# A nanobody against a Sodalis heme-binding protein

Our target was a GlcG/HbpS family heme-binding protein from Sodalis, possibly just one domain of it. The site lay on helices, in two stretches of sequence that mix acidic, aliphatic and aromatic side chains.

The target sequence: MWDKNASPIARYTLNDKAAIHMVADIIEAISADPATSGLAAAIVGAGGELVAFGAHHSCPPLPRLLAQRKAYTALMLRRSTRIVQEDVRSGSLDMSVLNDPRLLPMPGGEPVFINGTVVGAIGISGLTAEKDIELAHYWAAQFS

The starting nanobody: EVQLVESGGGLVQAGGSLRLSCVASGISISRKVFAWYRQPPGNERDWVATIGRHTIFYADSVKGRFTVSRDNAKNTLYLQMNSLEPEDTATYYCWDLNRGIWGQGTLVTVSS

This is the structural model for those sequences.
């Protein structure tokens, strides 16, 4: 018989206020040049739920969706989505058996670790792949 | 032309304090994201702190000892370093996130 009085187990996740402030700073830090400022940033918590989202007004619709999927993927697979892409290309990871349409093997997603535990992830989209990777890595590292 | 110029480095005994300055020209520091990095002798650059409009972050090794701030009127970023340890010996750089611009650096030496 299951014990109805059992206490729930606490799990660590990202601080929601800190995540919202970080997205605000990501968007505010972008230059005024539309060619270099049309990005979206998404942060997910430990359960893959969206915690914070923002996009520069010049960001097209698709990158707004991709940033969220990059963050989700980095969280769920516990690794940079650049590495996820490499694993898919090499055949060491088969995305079809995971059967999750939100997963996206596209660079620009980075997990956030605190004391070795993944607590969330960041996704950046809308710039070049190299810039998306650089920004996602930079900002994810700020939580550690 | 955008420039960042660090100053305030020097020789200090362990337990001492220093305040580093980073004066920006050609760009306003208001509403921008800047960081402090340090490069210990013979090692790679390590992140120290980040300051944005809404957030401030510190590396674990400096939390509670270092404070980053900005003075918009002087277009200057500061790094207040307290309780210095020999492991803090490094060349310190300020860095502009968006433009990828580094300052020239200022040397801090902490003697035991």
């Amino acid at each position: 018989m299951w014990d109805k009085n059992a206490s729930p187990i606490a799990r660590y996740t990202l601080n929601d206020k800190a995540a919202i402030h970080m997205v605000a700073d990501i968007i505010e830090a972008i230059s005024a040049d539309p060619a270099t400022s049309g990005l979206a940033a998404a942060i997910v918590g430990a359960g893959g739920e969206l915690v914070a989202f923002g996009a520069h007004h010049s960001c097209p619709p698709l990158p707004r969706l991709l940033a969220q999927r990059k963050a989700y993927t980095a969280l769920m697979l516990r690794r940079s989505t650049r590495i996820v892409q490499e694993d898919v290309r090499s055949g060491s990871l088969d995305m079809s058996v995971l059967n999750d349409p939100r997963l996206l093997p596209m660079p620009g997603g980075e997990p956030v670790f605190i004391n070795g535990t993944v607590v969330g992830a960041i996704g950046i989209s809308g710039l070049t792949a190299e810039k998306d990777i650089e920004l996602a890595h930079y900002w994810a590292a700020q939580f550690s | 032309e955008v420039q960042l110029v660090e100053s305030g480095g020097g020789l200090v005994q362990a337990g001492g304090s220093l305040r580093l300055s980073c004066v920006a020209s050609g760009i306003s520091i208001s509403r921008k994201v800047f960081a402090w990095y340090r490069q210990p002798p013979g090692n790679e650059r390590d992140w120290v702190a980040t300051i944005g409009r809404h957030t401030i972050f510190y590396a674990d090794s400096v939390k509670g000892r270092f404070t980053v701030s900005r003075d918009n009127a002087k277009n200057t970023l500061y790094l207040q370093m307290n309780s210095l340890e020999p492991e803090d010996t490094a060349t310190y750089y300020c860095w502009d996130l968006n433009r990828g611009i580094w300052g020239q650096g200022t040397l801090v030496t902490v003697s035991s």

Nothing here was made or tested in a laboratory; every structure and binding outcome is a prediction. Numbering runs sequentially along each chain, without an antibody scheme. The site spanned target residues 21 to 30 and 131 to 142. All mutations were in the binder, each variant being built on and compared with the best design so far, the parent sequence.

## CDR2 and the acidic patch

We began with G52R and R53W in CDR2. Gly52 grazed the target's Asp25, while Arg53 made a backbone hydrogen bond to Asp25 and a salt bridge to target Glu28. Predicted binding weakened relative to the parent sequence. No reliable pose emerged. Crowding at 52 or lost charge at 53 could have been responsible.

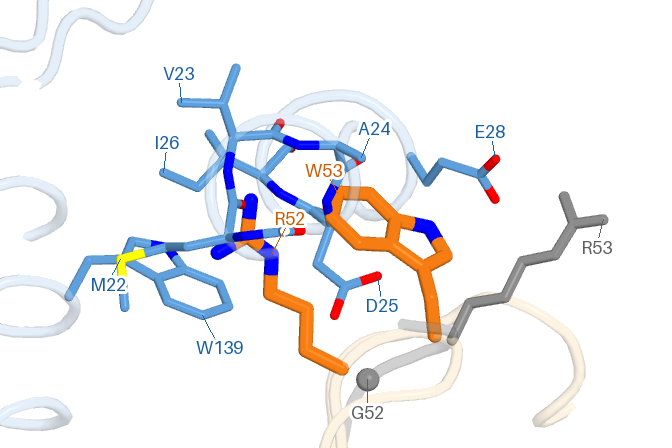
G52R and R53W overlaid on the parent pose near target Asp25 and Glu28, with old side chains gray, new ones orange and target residues blue. Dashes in these pictures mark polar contacts in a single prediction; the text counts only contacts that most of the models share.

Next came H54R and F57Q. His54 rested on the target's His21, Ala24 and Asp25, and Phe57 on its Met22 and Gln142. After these mutations, the binder showed a loss in computed affinity. Its placement was uncertain, though trading an aromatic ring for polar glutamine may have cost packing.

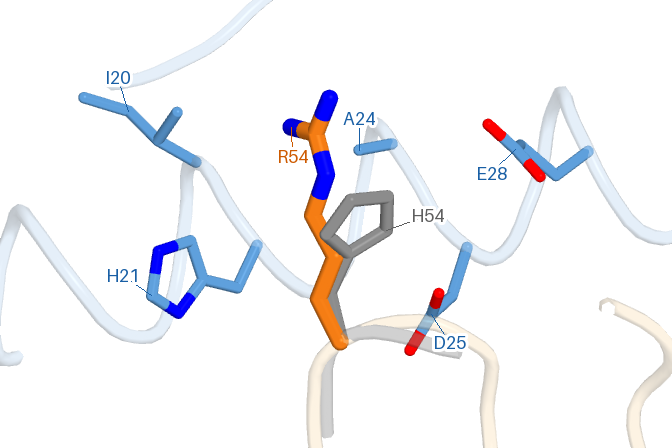
H54R overlaid on the parent pose near target His21, Ala24 and Asp25.

## CDR3 and the nonpolar surface

N98Y replaced a CDR3 asparagine that touched the target's Ala29 and Ile30 and hydrogen-bonded to the Ala29 backbone. Carrying it, the binder was predicted to attach more firmly. Tyr98 kept both neighbors, reached target Leu135, and gained hydrogen bonds involving target Ile26 and Lys131, while binder His54 picked up Glu28. The larger ring probably helped by spanning both stretches of the site. This became the parent sequence.

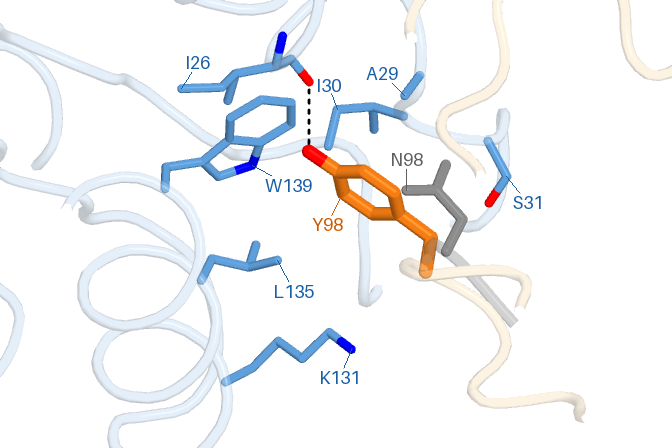
N98Y with target Ile26, Ala29, Ile30 and Leu135.

R31F, L97A and Y98R then came together. Arg31, in CDR1, brushed the target's Glu28 and Ala29; Leu97 lay against its Leu135, Tyr138 and Trp139; and Tyr98 sat as we just saw. In the model, this variant bound far less tightly. It had no dependable pose, perhaps because two nonpolar contacts were disrupted at once.

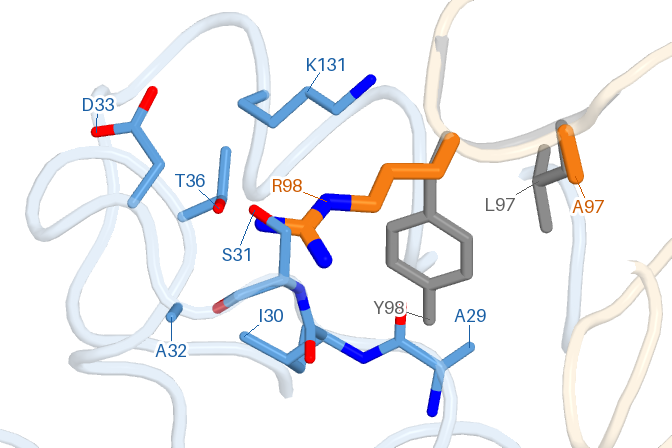
L97A and Y98R overlaid on the parent pose near target Ala29, Ile30 and Lys131.

L97Q changed only the leucine facing the target's Leu135, Tyr138 and Trp139. It was predicted to be highly detrimental to binding. The complex could not be placed with confidence. Glutamine is close to leucine in size, so its polar amide was the likely mismatch.

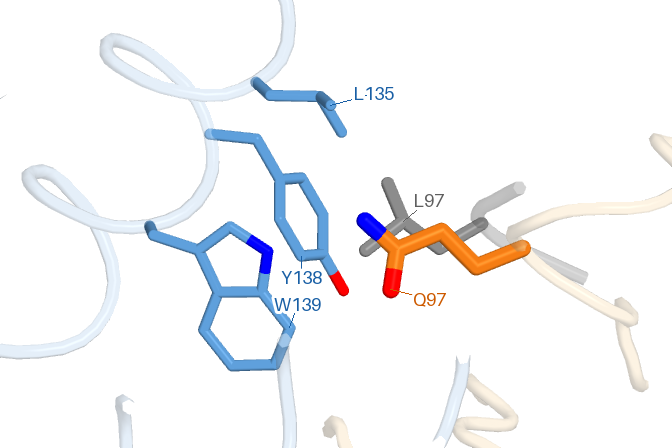
L97Q with target Leu135, Tyr138 and Trp139.

## Across the binding face

The following variant combined V33G, R53F and T55I. Val33 touched the target's Trp139, Arg53 paired with its Glu28, and Thr55 hydrogen-bonded to its Asp25. Predicted binding weakened sharply. Without a credible pose we could not apportion blame, since a packing group, a charge and a hydroxyl all disappeared.

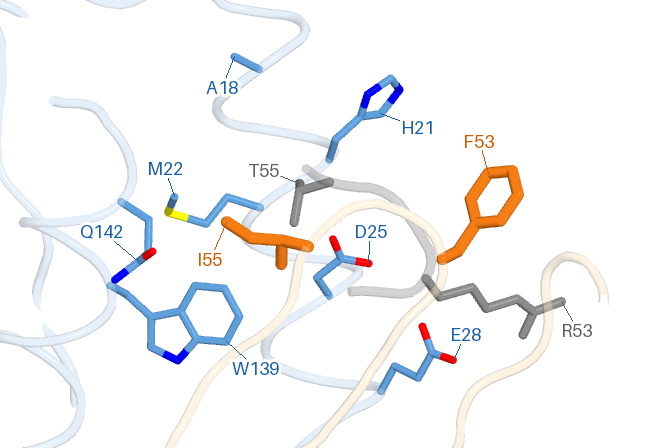
R53F and T55I with target Asp25 and Glu28.

G52R, T55V and L97F altered the glycine and threonine beside the target's Asp25 and the leucine against its Tyr138 and Trp139. The result was a large loss in computed affinity. No pose was trustworthy. Valine lacks threonine's hydroxyl and the other two mutations added bulk, so several explanations remained open.

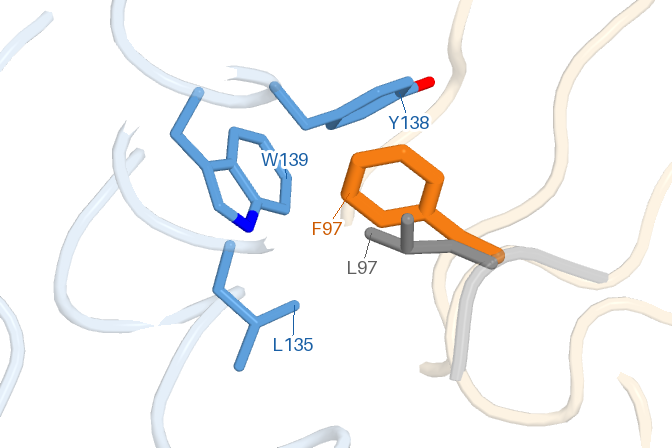
L97F overlaid on the parent pose near target Leu135, Tyr138 and Trp139.

R53G removed the side chain that formed the salt bridge to the target's Glu28. This binder was expected to attach less firmly. The backbone bond to Asp25 survived, and binder Arg31 and His54 gained contacts with Glu28 and Asp25, respectively. These apparently could not replace a long, positive side chain beside the acidic patch.

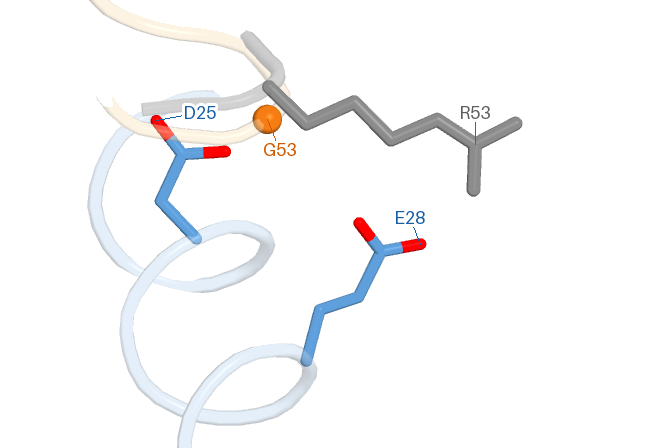
R53G with target Asp25 and Glu28.

L97Y returned to the leucine on the target's Leu135, Tyr138 and Trp139. Taken alone, it gave far looser predicted binding. No convincing pose remained. Alongside the glutamine result, this suggested a space suited to a medium-sized, wholly nonpolar side chain.

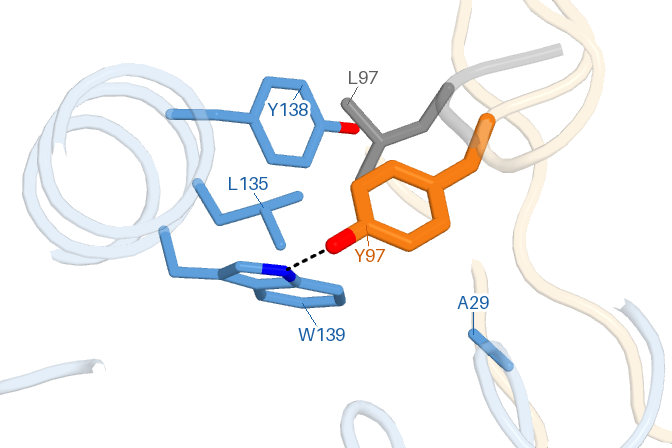
L97Y with target Leu135, Tyr138 and Trp139.

F57L changed the ring resting on the target's Met22 and Gln142. It was predicted to harm binding severely. The pose became unreliable. Leucine is also hydrophobic, so phenylalanine's broad, flat shape probably mattered.

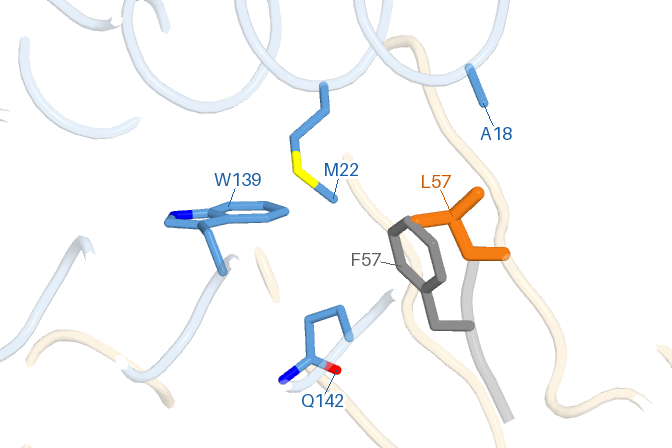
F57L with target Met22 and Gln142.

T50S and F57Y altered that same ring and the CDR2 threonine hydrogen-bonded to the target's Tyr138 and Gln142. Computed binding fell steeply. Again the pose was unresolved. Losing a methyl and adding a hydroxyl look modest, so one or both positions may demand a close fit.

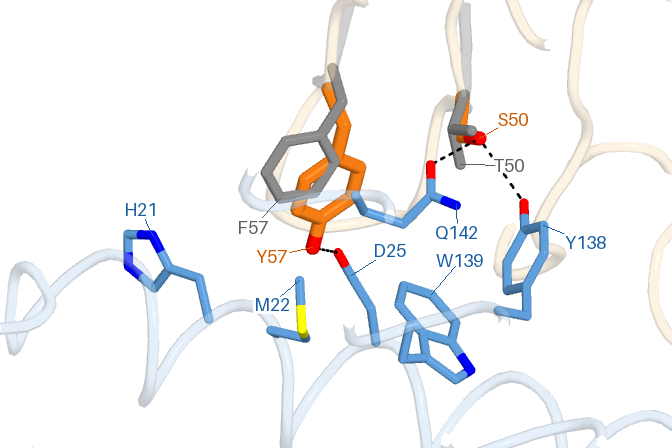
T50S and F57Y with target Met22, Tyr138 and Gln142.

## The loops and their edges

Now consider R31G, K32L and G100E. Arg31 and Lys32 only skimmed the target near Ala29, and Gly100, in CDR3, had no steady contact. After these mutations, the binder showed a gain in predicted affinity. Leu32 settled onto Ala29, and Glu100 formed a salt bridge with target Lys131, despite lying near the like-charged Glu134. Binder His54 lost its packing on Glu28, and Tyr98 its bond to Lys131. The new contacts plausibly outweighed those losses, though no mutation was isolated. All three entered the parent sequence.

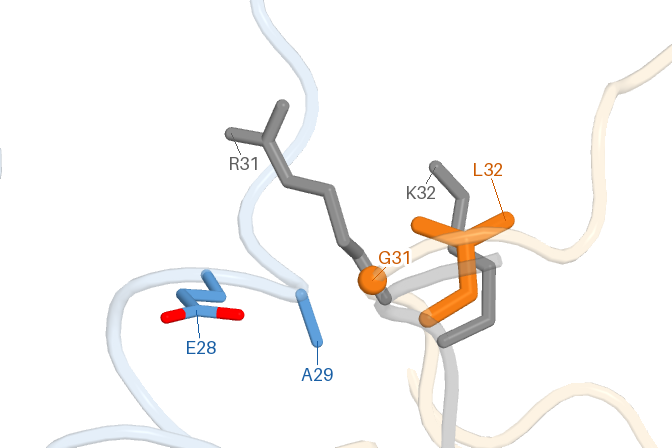
R31G and K32L with target Glu28 and Ala29.

H54L and T55S followed. His54 touched the target's His21, Ala24, Asp25 and Glu28; Thr55 lay on its His21, Met22 and Asp25, hydrogen-bonding to the last. Carrying both, the binder was modelled as attaching more firmly. Leu54 kept His21 and a backbone bond to Asp25, and Ser55 kept its hydrogen bonds to Asp25. Other contacts were lost, so the contacts did not explain the gain. Both mutations were carried forward.

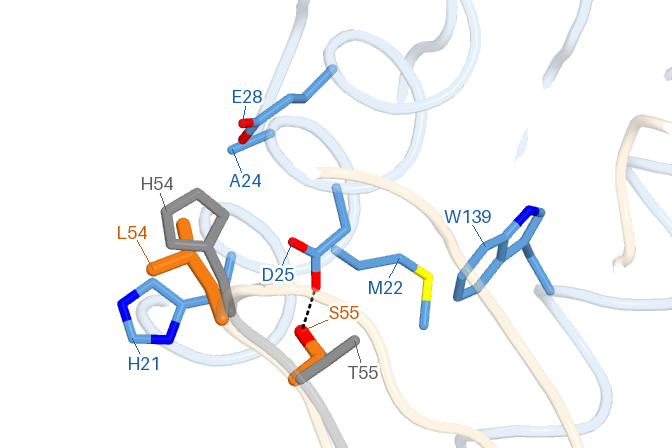
H54L and T55S with target His21 and Asp25.

R53K exchanged the arginine that packed against and paired with the target's Glu28. By prediction, this variant bound about as tightly as the parent sequence. Lysine kept the packing and the backbone bond to Asp25, but not the salt bridge. Recalling glycine, we could infer that length or general positive charge mattered more than that particular bridge. Arginine stayed.

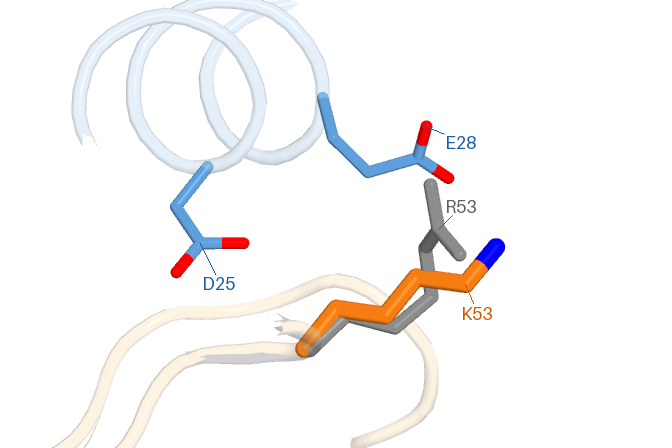
R53K with target Asp25 and Glu28.

Then came G31P, Y98D and R99G. Gly31 and Arg99 lightly touched the target's Ala29, while Tyr98 covered its Ala29, Ile30 and Leu135 and now hydrogen-bonded to Trp139. The combination was predicted to be very damaging to binding. No clear pose was found. Putting a charge on that nonpolar surface was one suspect, and altered loop shape another.

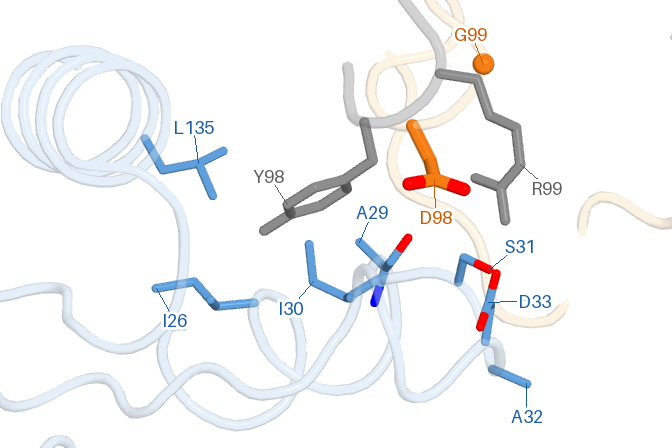
Y98D and R99G with target Ala29, Ile30 and Leu135.

G31Y and V33L enlarged two CDR1 residues: the glycine grazing the target's Glu28 and Ala29, and the valine against its Asp25, Ala29 and Trp139. Predicted binding weakened greatly. Both positions kept their partners, but binder Trp95 lost contact with target Tyr138. Added bulk may have shifted the binder, although the contacts hardly explained so large a drop.

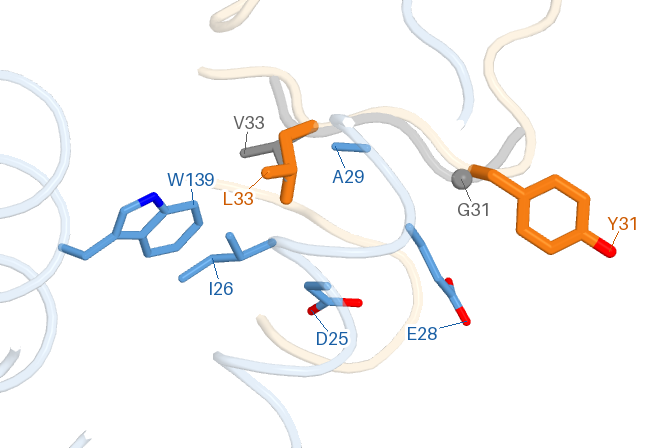
G31Y and V33L with target Asp25, Glu28, Ala29 and Trp139.

## What this target wants

The best design carried R31G, K32L, H54L, T55S, N98Y and G100E. It had a confidently modelled interface and far better predicted binding than the start.

Its sequence: EVQLVESGGGLVQAGGSLRLSCVASGISISGLVFAWYRQPPGNERDWVATIGRLSIFYADSVKGRFTVSRDNAKNTLYLQMNSLEPEDTATYYCWDLYREIWGQGTLVTVSS

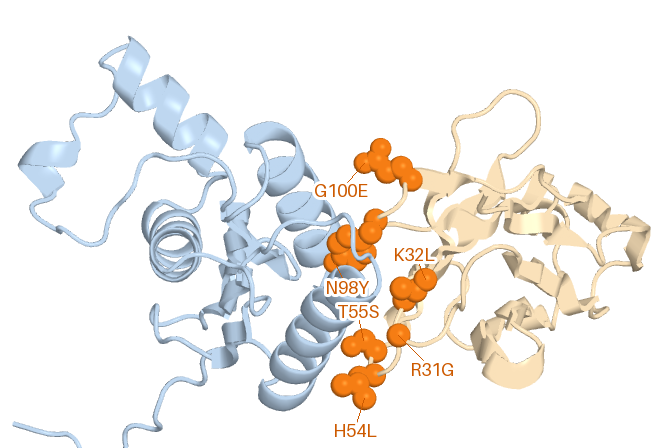
The final complex, with the target pale blue, the binder pale orange and side chains that differ from the start as orange spheres.

The predictions favored a closely fitted, largely nonpolar core on the binder: leucine at 97 against the target's Leu135, Tyr138 and Trp139, tyrosine at 98 across its Ala29, Ile30 and Leu135, and phenylalanine at 57 on its Met22 and Gln142. Binder Val33, Trp47, Thr50 and Trp95 supported that core, though none was tested alone.

At the target's Asp25 and Glu28, the favored designs offered backbone hydrogen bonds from CDR2, arginine or lysine at 53, and a hydroxyl at 55. Leucine at 54 arrived with serine at 55, and glycine at 31, leucine at 32 and glutamate at 100 also helped only as a tested group.

The predictions argued against glutamine or tyrosine at 97, leucine at 57 and glycine at 53. Less certainly, since these mutations came in combinations, they discouraged charge at 98 and added bulk at 31, 33 or 52.